Editing a Minibinder Against a DUF4279 Protein

The target is a DUF4279 domain-containing protein from Micrococcaceae.

Target sequence: MCQTVLWAINAHSFTERFVAETASRLGVAPQDTELRIKSSRVRSSSRHFELVPNMCNCGSLVGLGPGKKPSDGLDPQTLIAWLHVLPSIAEHVSRIAILNCWSPAEAEIVPRRASGIQVSQLAEQSLRSLPGDSLLTIDYR

Starting binder: QSPDERFERRLERMYRRAANDPREQRRLLFFLRRKRKQLLNEFRRRGSPSRAAKRLLRFIERLMEILREALRRAAQ

Structure prediction before any mutation:
């Protein structure tokens, strides 16, 4: 049983600058993945990626619940700051999608539930409270 | 203990849990295919993979072969 945290943004926002800035700020570059989020909230042309600091993919902040320290090497304050600055590093970003899923058996993943927040509502708890098989979208208007 | 060694031990636990369950074996095989690709992409990007990373790749490939064989036997 393994957690997978799957990210997606509009394809035109996924530029060399976005990749480089993400790597600089988080210490890990976005890695393309064959996994795809199947949801009306995520365009089929979106670029899907994982943020995997090492080969062990356990212990993400996403879905971790209150009070626990993630063990995947991504600092919570750094990750939240990165999400807040996305408009400055990803041209025309309008939405980022985050799917918390467990042991996907196939490339297309249909979330069991989905919710959205505006970036002004984003807090560390927004990620910690994201249950398994659930999609969160963050809008940047 | 290095992150690669922790991952290898986790893979061993996942394999043991899947040992008699073809559904979990298929899930693990899919997971290993993705991890192998990630590791190979890292090798290409860095150019000179560490001894530990090469060992991990061989371990992943060995597990994939074992799982493929188990799934072939289960299908008969």
């Amino acid at each position: 049983m393994c957690q997978t945290v799957l990210w997606a943004i509009n394809a035109h926002s996924f530029t060399e600058r976005f990749v480089a800035e993400t790597a600089s700020r988080l210490g890990v570059a976005p890695q393309d993945t064959e996994l795809r989020i199947k949801s009306s909230r995520v365009r089929s042309s979106s670029r899907h990626f994982e943020l995997v600091p090492n080969m062990c993919n356990c212990g993400s902040l996403v879905g971790l619940g209150p009070g626990k320290k993630p063990s995947d090497g991504l600092d919570p304050q750094t990750l939240i700051a990165w999400l807040h600055v996305l408009p400055s590093i990803a041209e025309h970003v309008s939405r980022i999608a985050i799917l918390n899923c467990w042991s996907p058996a196939e490339a297309e993943i249909v979330p069991r539930r989905a919710s959205g927040i505006q970036v002004s509502q984003l807090a560390e708890q927004s990620l910690r409270s994201l249950p398994g098989d659930s999609l969160l979208t963050i809008d940047y208007r | 203990q290095s992150p690669d060694e922790r991952f290898e031990r986790r893979l061993e636990r996942m394999y043991r849990r899947a040992a008699n369950d073809p559904r979990e074996q298929r899930r693990l095989l899919f997971f290993l295919r993705r991890k192998r690709k990630q590791l190979l992409n890292e090798f290409r990007r860095r150019g000179s993979p560490s001894r530990a990373a090469k060992r991990l790749l061989r371990f992943i490939e060995r597990l994939m072969e074992i799982l493929r064989e188990a799934l072939r036997r289960a299908a008969q």

Every structure and binding outcome here is a computed prediction, not a measurement.

Step 1. Problem: The binder takes R to V at position 10, R to L at 34 and Q to W at 38. R10 lies against target C56 and C58, R34 meets target L35 and forms a salt bridge with E50, and Q38 hydrogen-bonds to that same glutamate. Do these edits compromise predicted binding? Solution: Yes, they do. V10 disengages, L34 touches target E34 and L35, and W38 reaches target Q31, V52, N54 and M55. These contacts may not repay the loss of both polar links to E50.

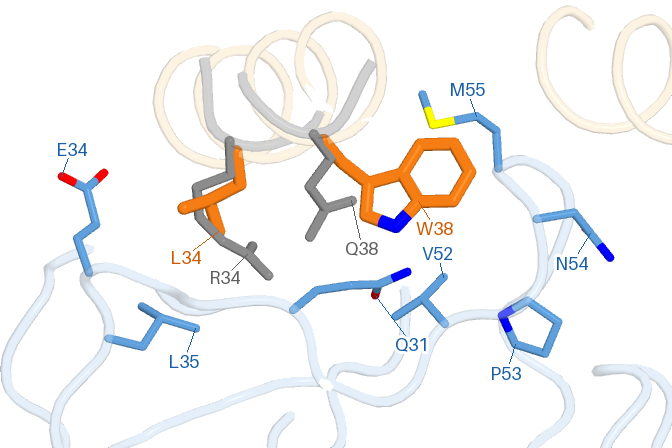
Q to W at 38 and R to L at 34 near target Q31, E34, L35 and M55, with old side chains gray, new ones orange and target residues blue. Dashes in these pictures mark polar contacts in a single prediction; only those that persist from model to model count as bonds in the text.

Step 2. Problem: Try F to Q at position 31, R to K at 34, Q to R at 38 and E to L at 42. F31 covers target C2, R34 and Q38 hold target E50, and E42 grazes target Q31. How is predicted binding affected? Solution: Very negatively, with no reliable bound structure. Lysine keeps the charge but lacks arginine's broad hydrogen-bonding tip, though any of the edits could be responsible.

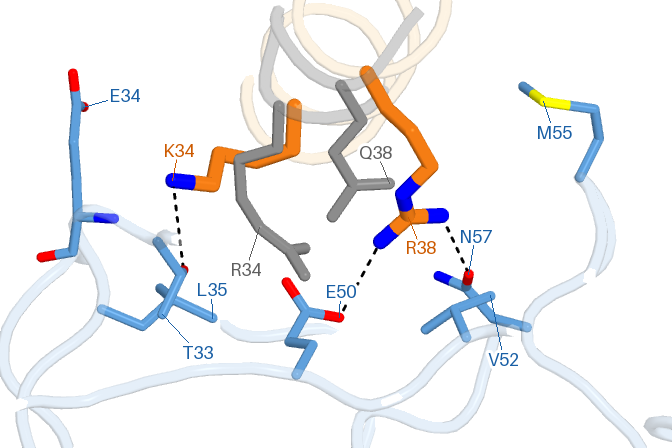
Q to R at 38 and R to K at 34, with target E34, L35, E50 and V52.

Step 3. Problem: What verdict would you give R to S at position 34 alone, replacing the binder's contact with target L35 and E50? Solution: Strongly unfavourable; predicted binding drops, and the binder cannot be placed with confidence. Serine is short and uncharged, so we infer that this site needs arginine's reach, its charge or both.

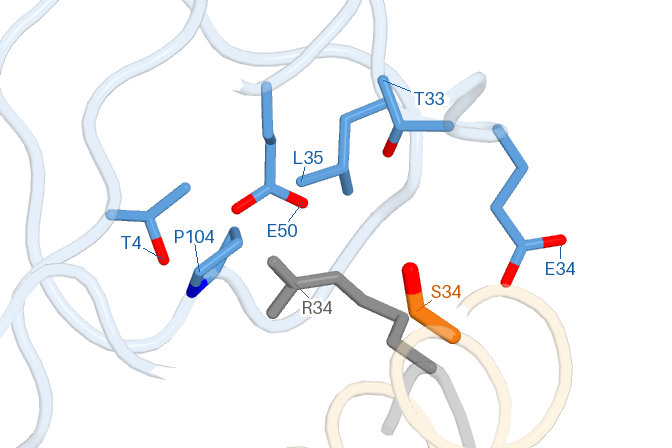
R to S at 34, with target T4, L35, E50 and P104.

Step 4. Problem: Take D to G at position 4, F to V at 7 and K to S at 35. D4 has no lasting target contact, F7 rests on target M55 and C56, and K35 lies along M55 and hydrogen-bonds to its backbone. Does predicted binding suffer? Solution: Yes, greatly. V7 and S35 only brush the target, probably being too short to enclose M55. Glycine may also loosen the first helix.

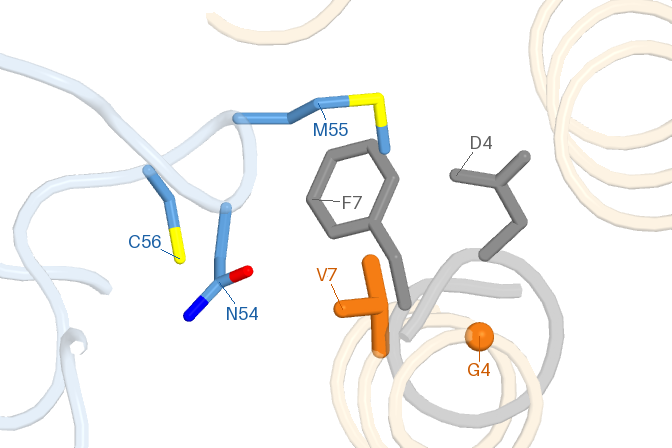
F to V at 7 and D to G at 4, with target N54, M55 and C56.

Step 5. Problem: Consider F to Y at position 7, F to M at 31, K to F at 35 and Q to S at 38. The old residues hold target C2, E50, M55 and C56. What happens to predicted binding? Solution: It falls sharply, leaving the complex uncertain. K35's backbone hydrogen bond is impossible for phenylalanine, but so many simultaneous edits hide the cause.

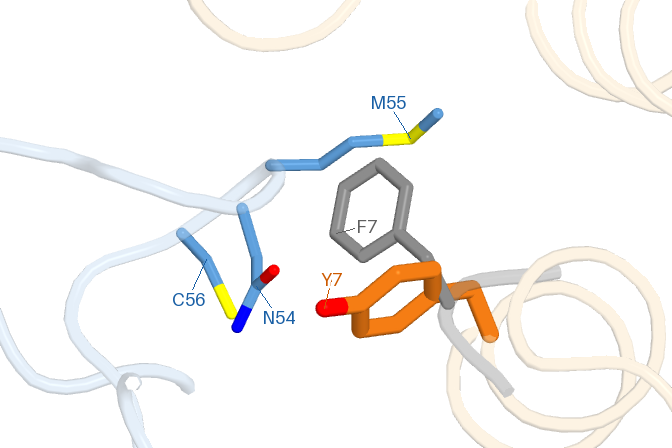
F to Y at 7, with target N54, M55 and C56.

Step 6. Problem: Now make K to M at position 35, F to I at 43 and R to E at 68. Only K35 steadily touches the target, at M55. What is your verdict? Solution: Very unfavourable for predicted binding, and no dependable complex emerges. Methionine has similar length but no amine, so the lost hydrogen bond is a suspect. The other edits could disturb the binder's fold.

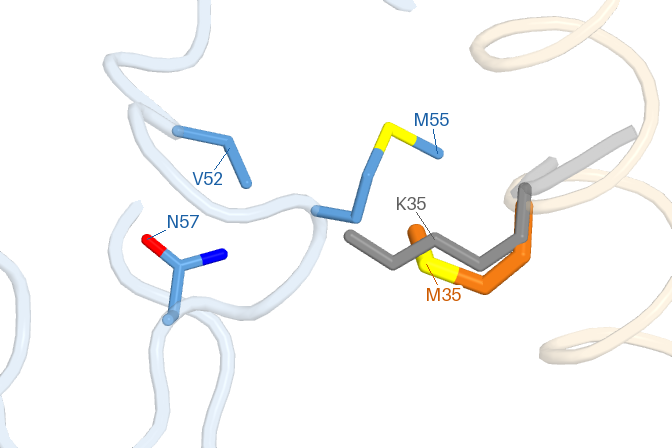
K to M at 35, with target V52, M55 and N57.

Step 7. Problem: The edits are R to K at position 10, L to F at 28 and K to R at 37. R10 contacts target C56 and C58, while L28 and K37 have no regular partner. Do they compromise predicted binding? Solution: No, it improves, and this becomes the baseline. K10 touches target C2 and C56, F28 meets target M1, and R37 forms a salt bridge with target E34. Binder R34 adds a hydrogen bond to target T4, and Q38 settles against target Q31 and V52. The broader interface probably helps, though no edit earns individual credit.

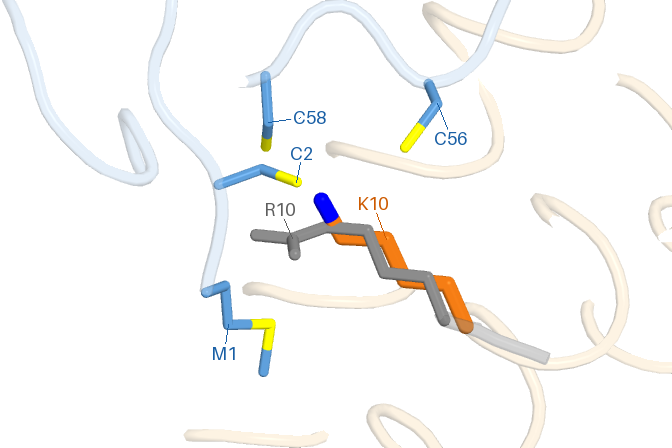
R to K at 10, with target M1, C2, C56 and C58.

Step 8. Problem: Binder R27 hydrogen-bonds to the backbone of target S103 and leans on A105. How is predicted binding affected by R to H at position 27? Solution: It isn't, really, so the baseline stays. H27 keeps both interactions and also touches target M1. A hydrogen-bond donor seems to suffice here, without arginine's full length.

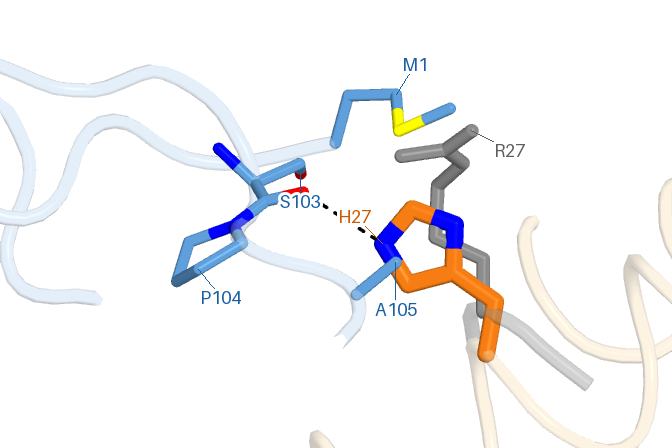
R to H at 27, with target M1, S103 and A105.

Step 9. Problem: Binder F30 spans target L35 and the loop from P104 to A107. How would you judge F to L at position 30? Solution: Markedly unfavourable; predicted binding goes down. L30 keeps most of these neighbours and adds target E34, but misses A107, while binder K10 leaves target C56. A broad, flat ring probably fills this surface better than a branched chain.

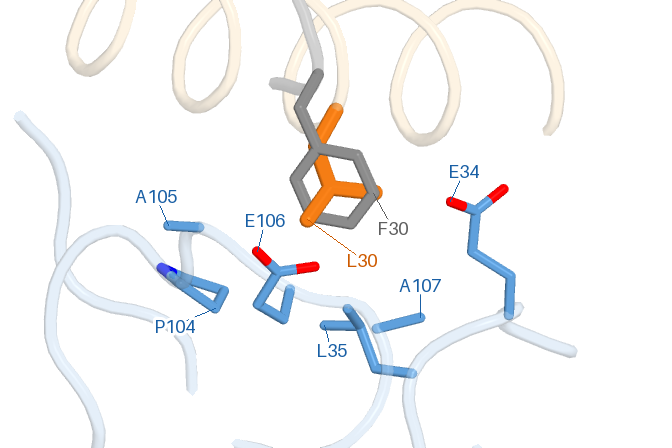
F to L at 30, with target L35, P104, A105 and A107.

Step 10. Problem: Try D to N at position 4, L to I at 39 and R to A at 45. D4 is unengaged, L39 touches target M55, and R45 skims target A29. Is predicted binding compromised relative to the baseline? Solution: Yes. I39 still meets M55, while N4 and A45 make no steady contact. Binder R34 loses target T4, and Q38 loses target Q31 and V52, suggesting that the second helix sits a little differently.

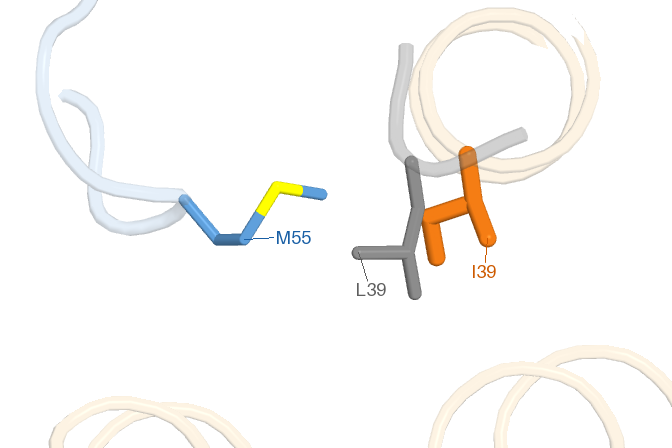
L to I at 39, with target M55.

Step 11. Problem: Take E to D at position 5, Q to I at 38, L to A at 39 and E to R at 42. E5 has no target partner, Q38 touches target Q31 and V52 and bonds to E50, L39 meets target M55, and E42 bonds to target Q31. How does predicted binding respond? Solution: Positively, and all these edits enter the baseline. I38 nestles against target Q31, V52 and M55, and R42 lies on M55 as A39 recedes. D5 stays unengaged, while binder P3 gains target N54 and N41 bonds to target Q31. Nonpolar packing plausibly compensates for the lost bond to E50.

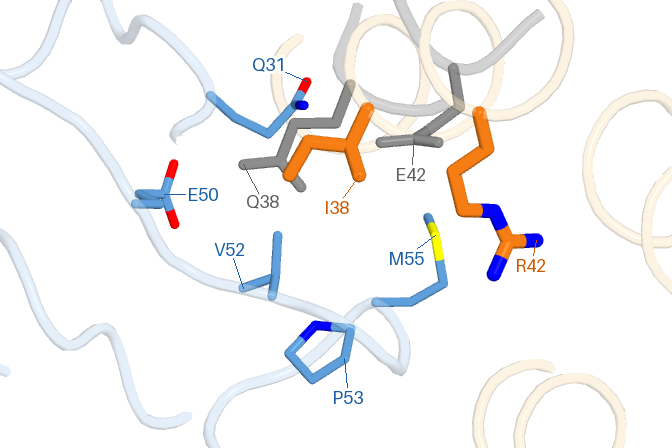
Q to I at 38 and E to R at 42, with target Q31, E50, V52 and M55.

Step 12. Problem: Consider M to Q at position 14, R to H at 37 and L to W at 56. M14 grazes target M1, R37 now only skirts target D32 to E34, and L56 touches target M55. What verdict do these deserve? Solution: Strongly unfavourable; predicted binding falls. Q14 bonds to the backbone of M1, H37 hardly engages, and W56 still meets M55. Binder R42 gains a bond to target V52, but P3, K10 and I38 lose target N54, C2 and Q31, respectively. Bulky tryptophan may shift the fit.

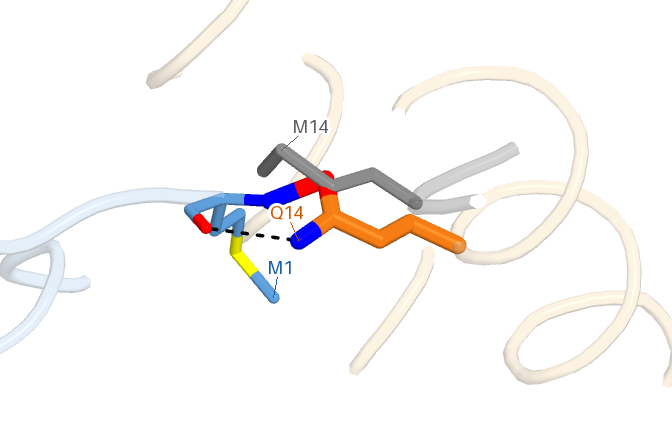
M to Q at 14, with target M1.

Step 13. Problem: Does M to Q at position 14 alone, replacing that faint contact with target M1, compromise predicted binding? Solution: No, it is an improvement and the new baseline. Q14's amide hydrogen-bonds to the backbone of M1, and binder R27, F28 and F31 close around that residue. The bond likely steadies the start of the target chain. The previous loss therefore points to H37, W56 or both.

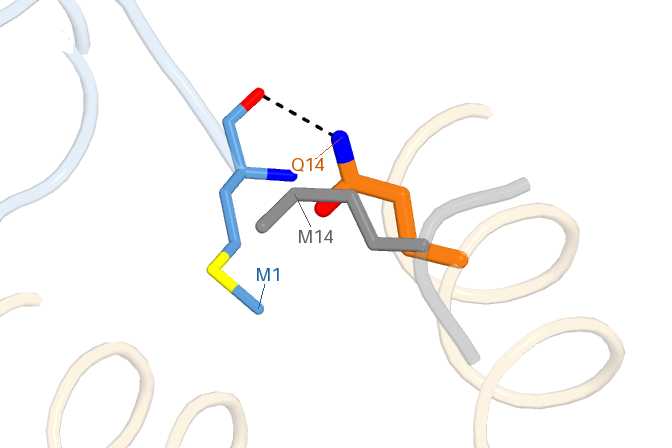
M to Q at 14, with target M1.

Step 14. Problem: Make F to Q at position 28, F to M at 30 and I to F at 38. F28 covers target M1, F30 covers target E34, L35 and P104 to E106, and I38 contacts target Q31, V52 and M55. How is predicted binding affected? Solution: Very negatively, with no trustworthy placement. Losing F30 fits step 9, although the other edits may contribute.

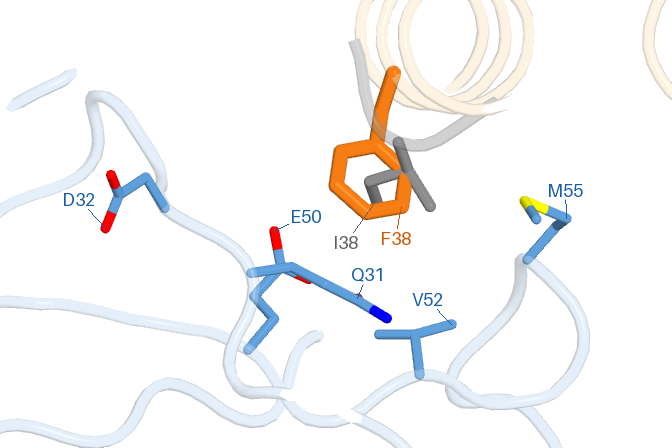
I to F at 38, with target Q31, V52 and M55.

Step 15. Problem: What verdict would you give Q to N at position 1, E to R at 12 and F to V at 59, none of which steadily touches the target? Solution: Neutral; predicted binding is flat and the baseline stands. The replacements also stay clear. Binder R37 regains its salt bridge with target E34, without evident benefit.

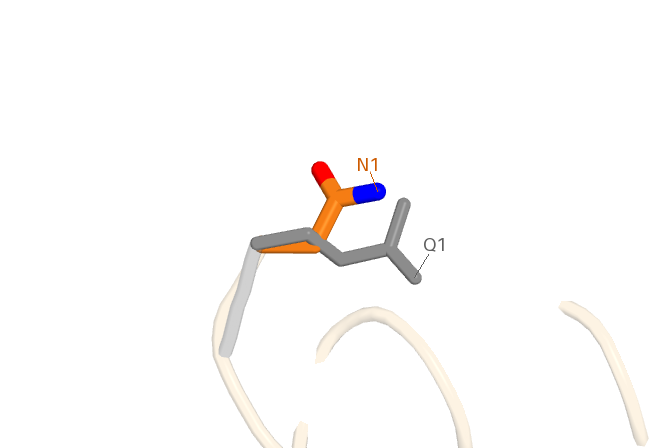
Q to N at 1, with no target residue near enough to draw.

Step 16. Problem: Do E to A at position 8, E to R at 12 and F to I at 43, all outside the interface, compromise predicted binding? Solution: No, it matches the baseline, which we keep. The new residues remain unengaged, while binder F30 gains target A107 and P3 loses target N54. These sites seem tolerant.

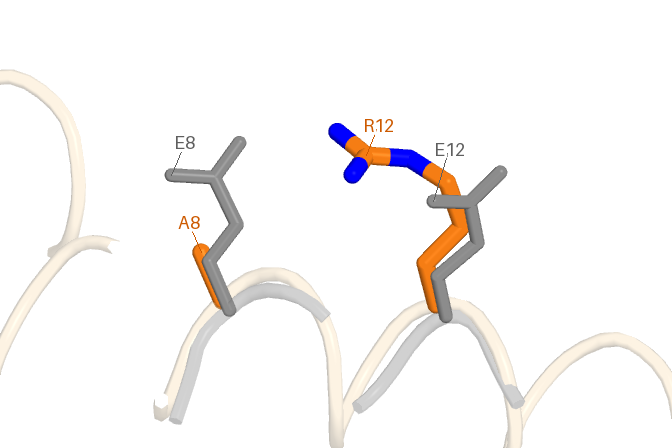
E to A at 8 and E to R at 12, with no target residue near enough to draw.

Step 17. Problem: Binder Q1 has no lasting target contact. How is predicted binding affected by Q to N at position 1 alone? Solution: Hardly at all, and the baseline holds. N1 is equally unengaged, so shortening this terminal amide probably matters little.

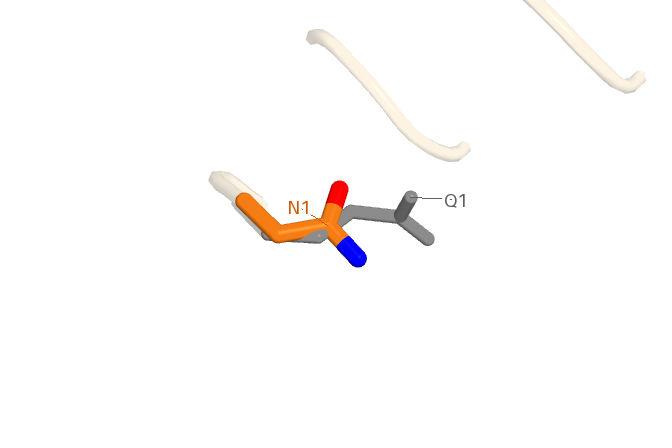
Q to N at 1, with no target residue near enough to draw.

Step 18. Problem: Take F to R at position 28, F to M at 30 and F to I at 31. F28 meets target M1, F31 meets target M1 and C2, and F30 lies on target L35 and the P104 loop. Your verdict? Solution: Heavily unfavourable for predicted binding, with no convincing bound arrangement. Removing the rings together probably strips away much of the nonpolar interface.

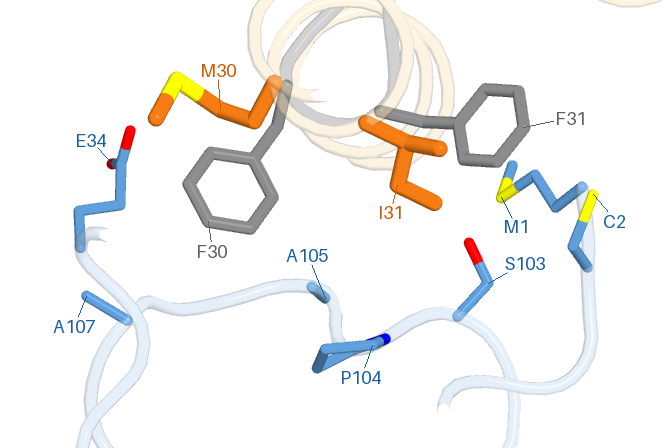
F to M at 30 and F to I at 31, laid onto the earlier design's pose, with target M1, C2, P104 and A105.

Step 19. Problem: Binder D21 sits in a loop without steady target contact. Does D to R at position 21 compromise predicted binding? Solution: No, it is about level, so the baseline remains. R21 finds no partner, which may explain why reversing the charge does little. Binder K10 loses target C2 and F28 loses target M1, at no clear cost.

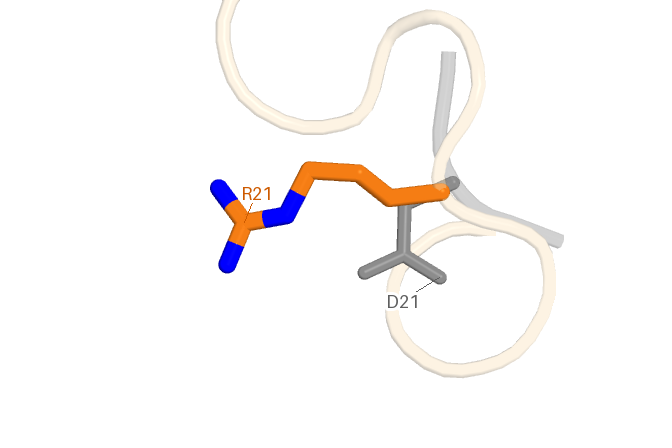
D to R at 21, with no target residue near enough to draw.

The best design comes from step 13 and carries the edits of steps 7, 11 and 13. Its interface is modelled with confidence, and its predicted binding is far better than the starting binder's.

Final binder: QSPDDRFERKLERQYRRAANDPREQRRFLFFLRRKRRIALNRFRRRGSPSRAAKRLLRFIERLMEILREALRRAAQ

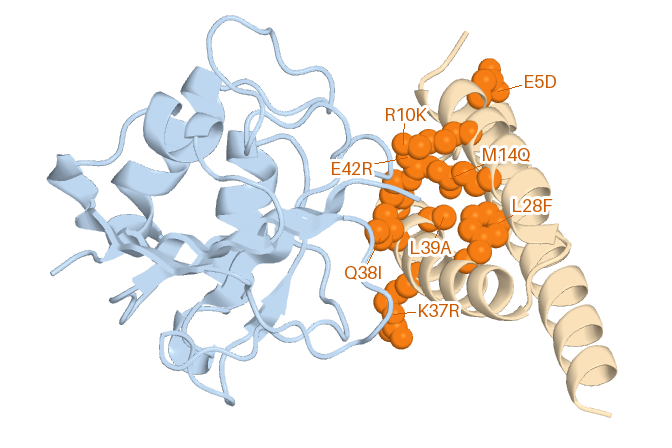
The whole final complex, with the target pale blue, the binder pale orange and side chains that differ from the start as orange spheres.

So what does this target want? The predictions favor a binder that grips its loops mainly with the second helix. Single edits give the firmest evidence: arginine at 34 to reach target E50, phenylalanine at 30 against target L35 and the P104 loop, and glutamine at 14 for the backbone of target M1. Position 27 accepts arginine or histidine as a donor to target S103.

Grouped edits suggest, less firmly, keeping aromatic rings at 28 and 31 beside target M1 and C2, and surrounding target M55 with binder F7, a hydrogen-bonding K35, a nonpolar I38 and a long R42. The predictions argue against shrinking positions 30 or 34, replacing K35, or combining H37 with W56. Edits at positions 1, 8, 12 and 21, away from the target, offer little expected gain.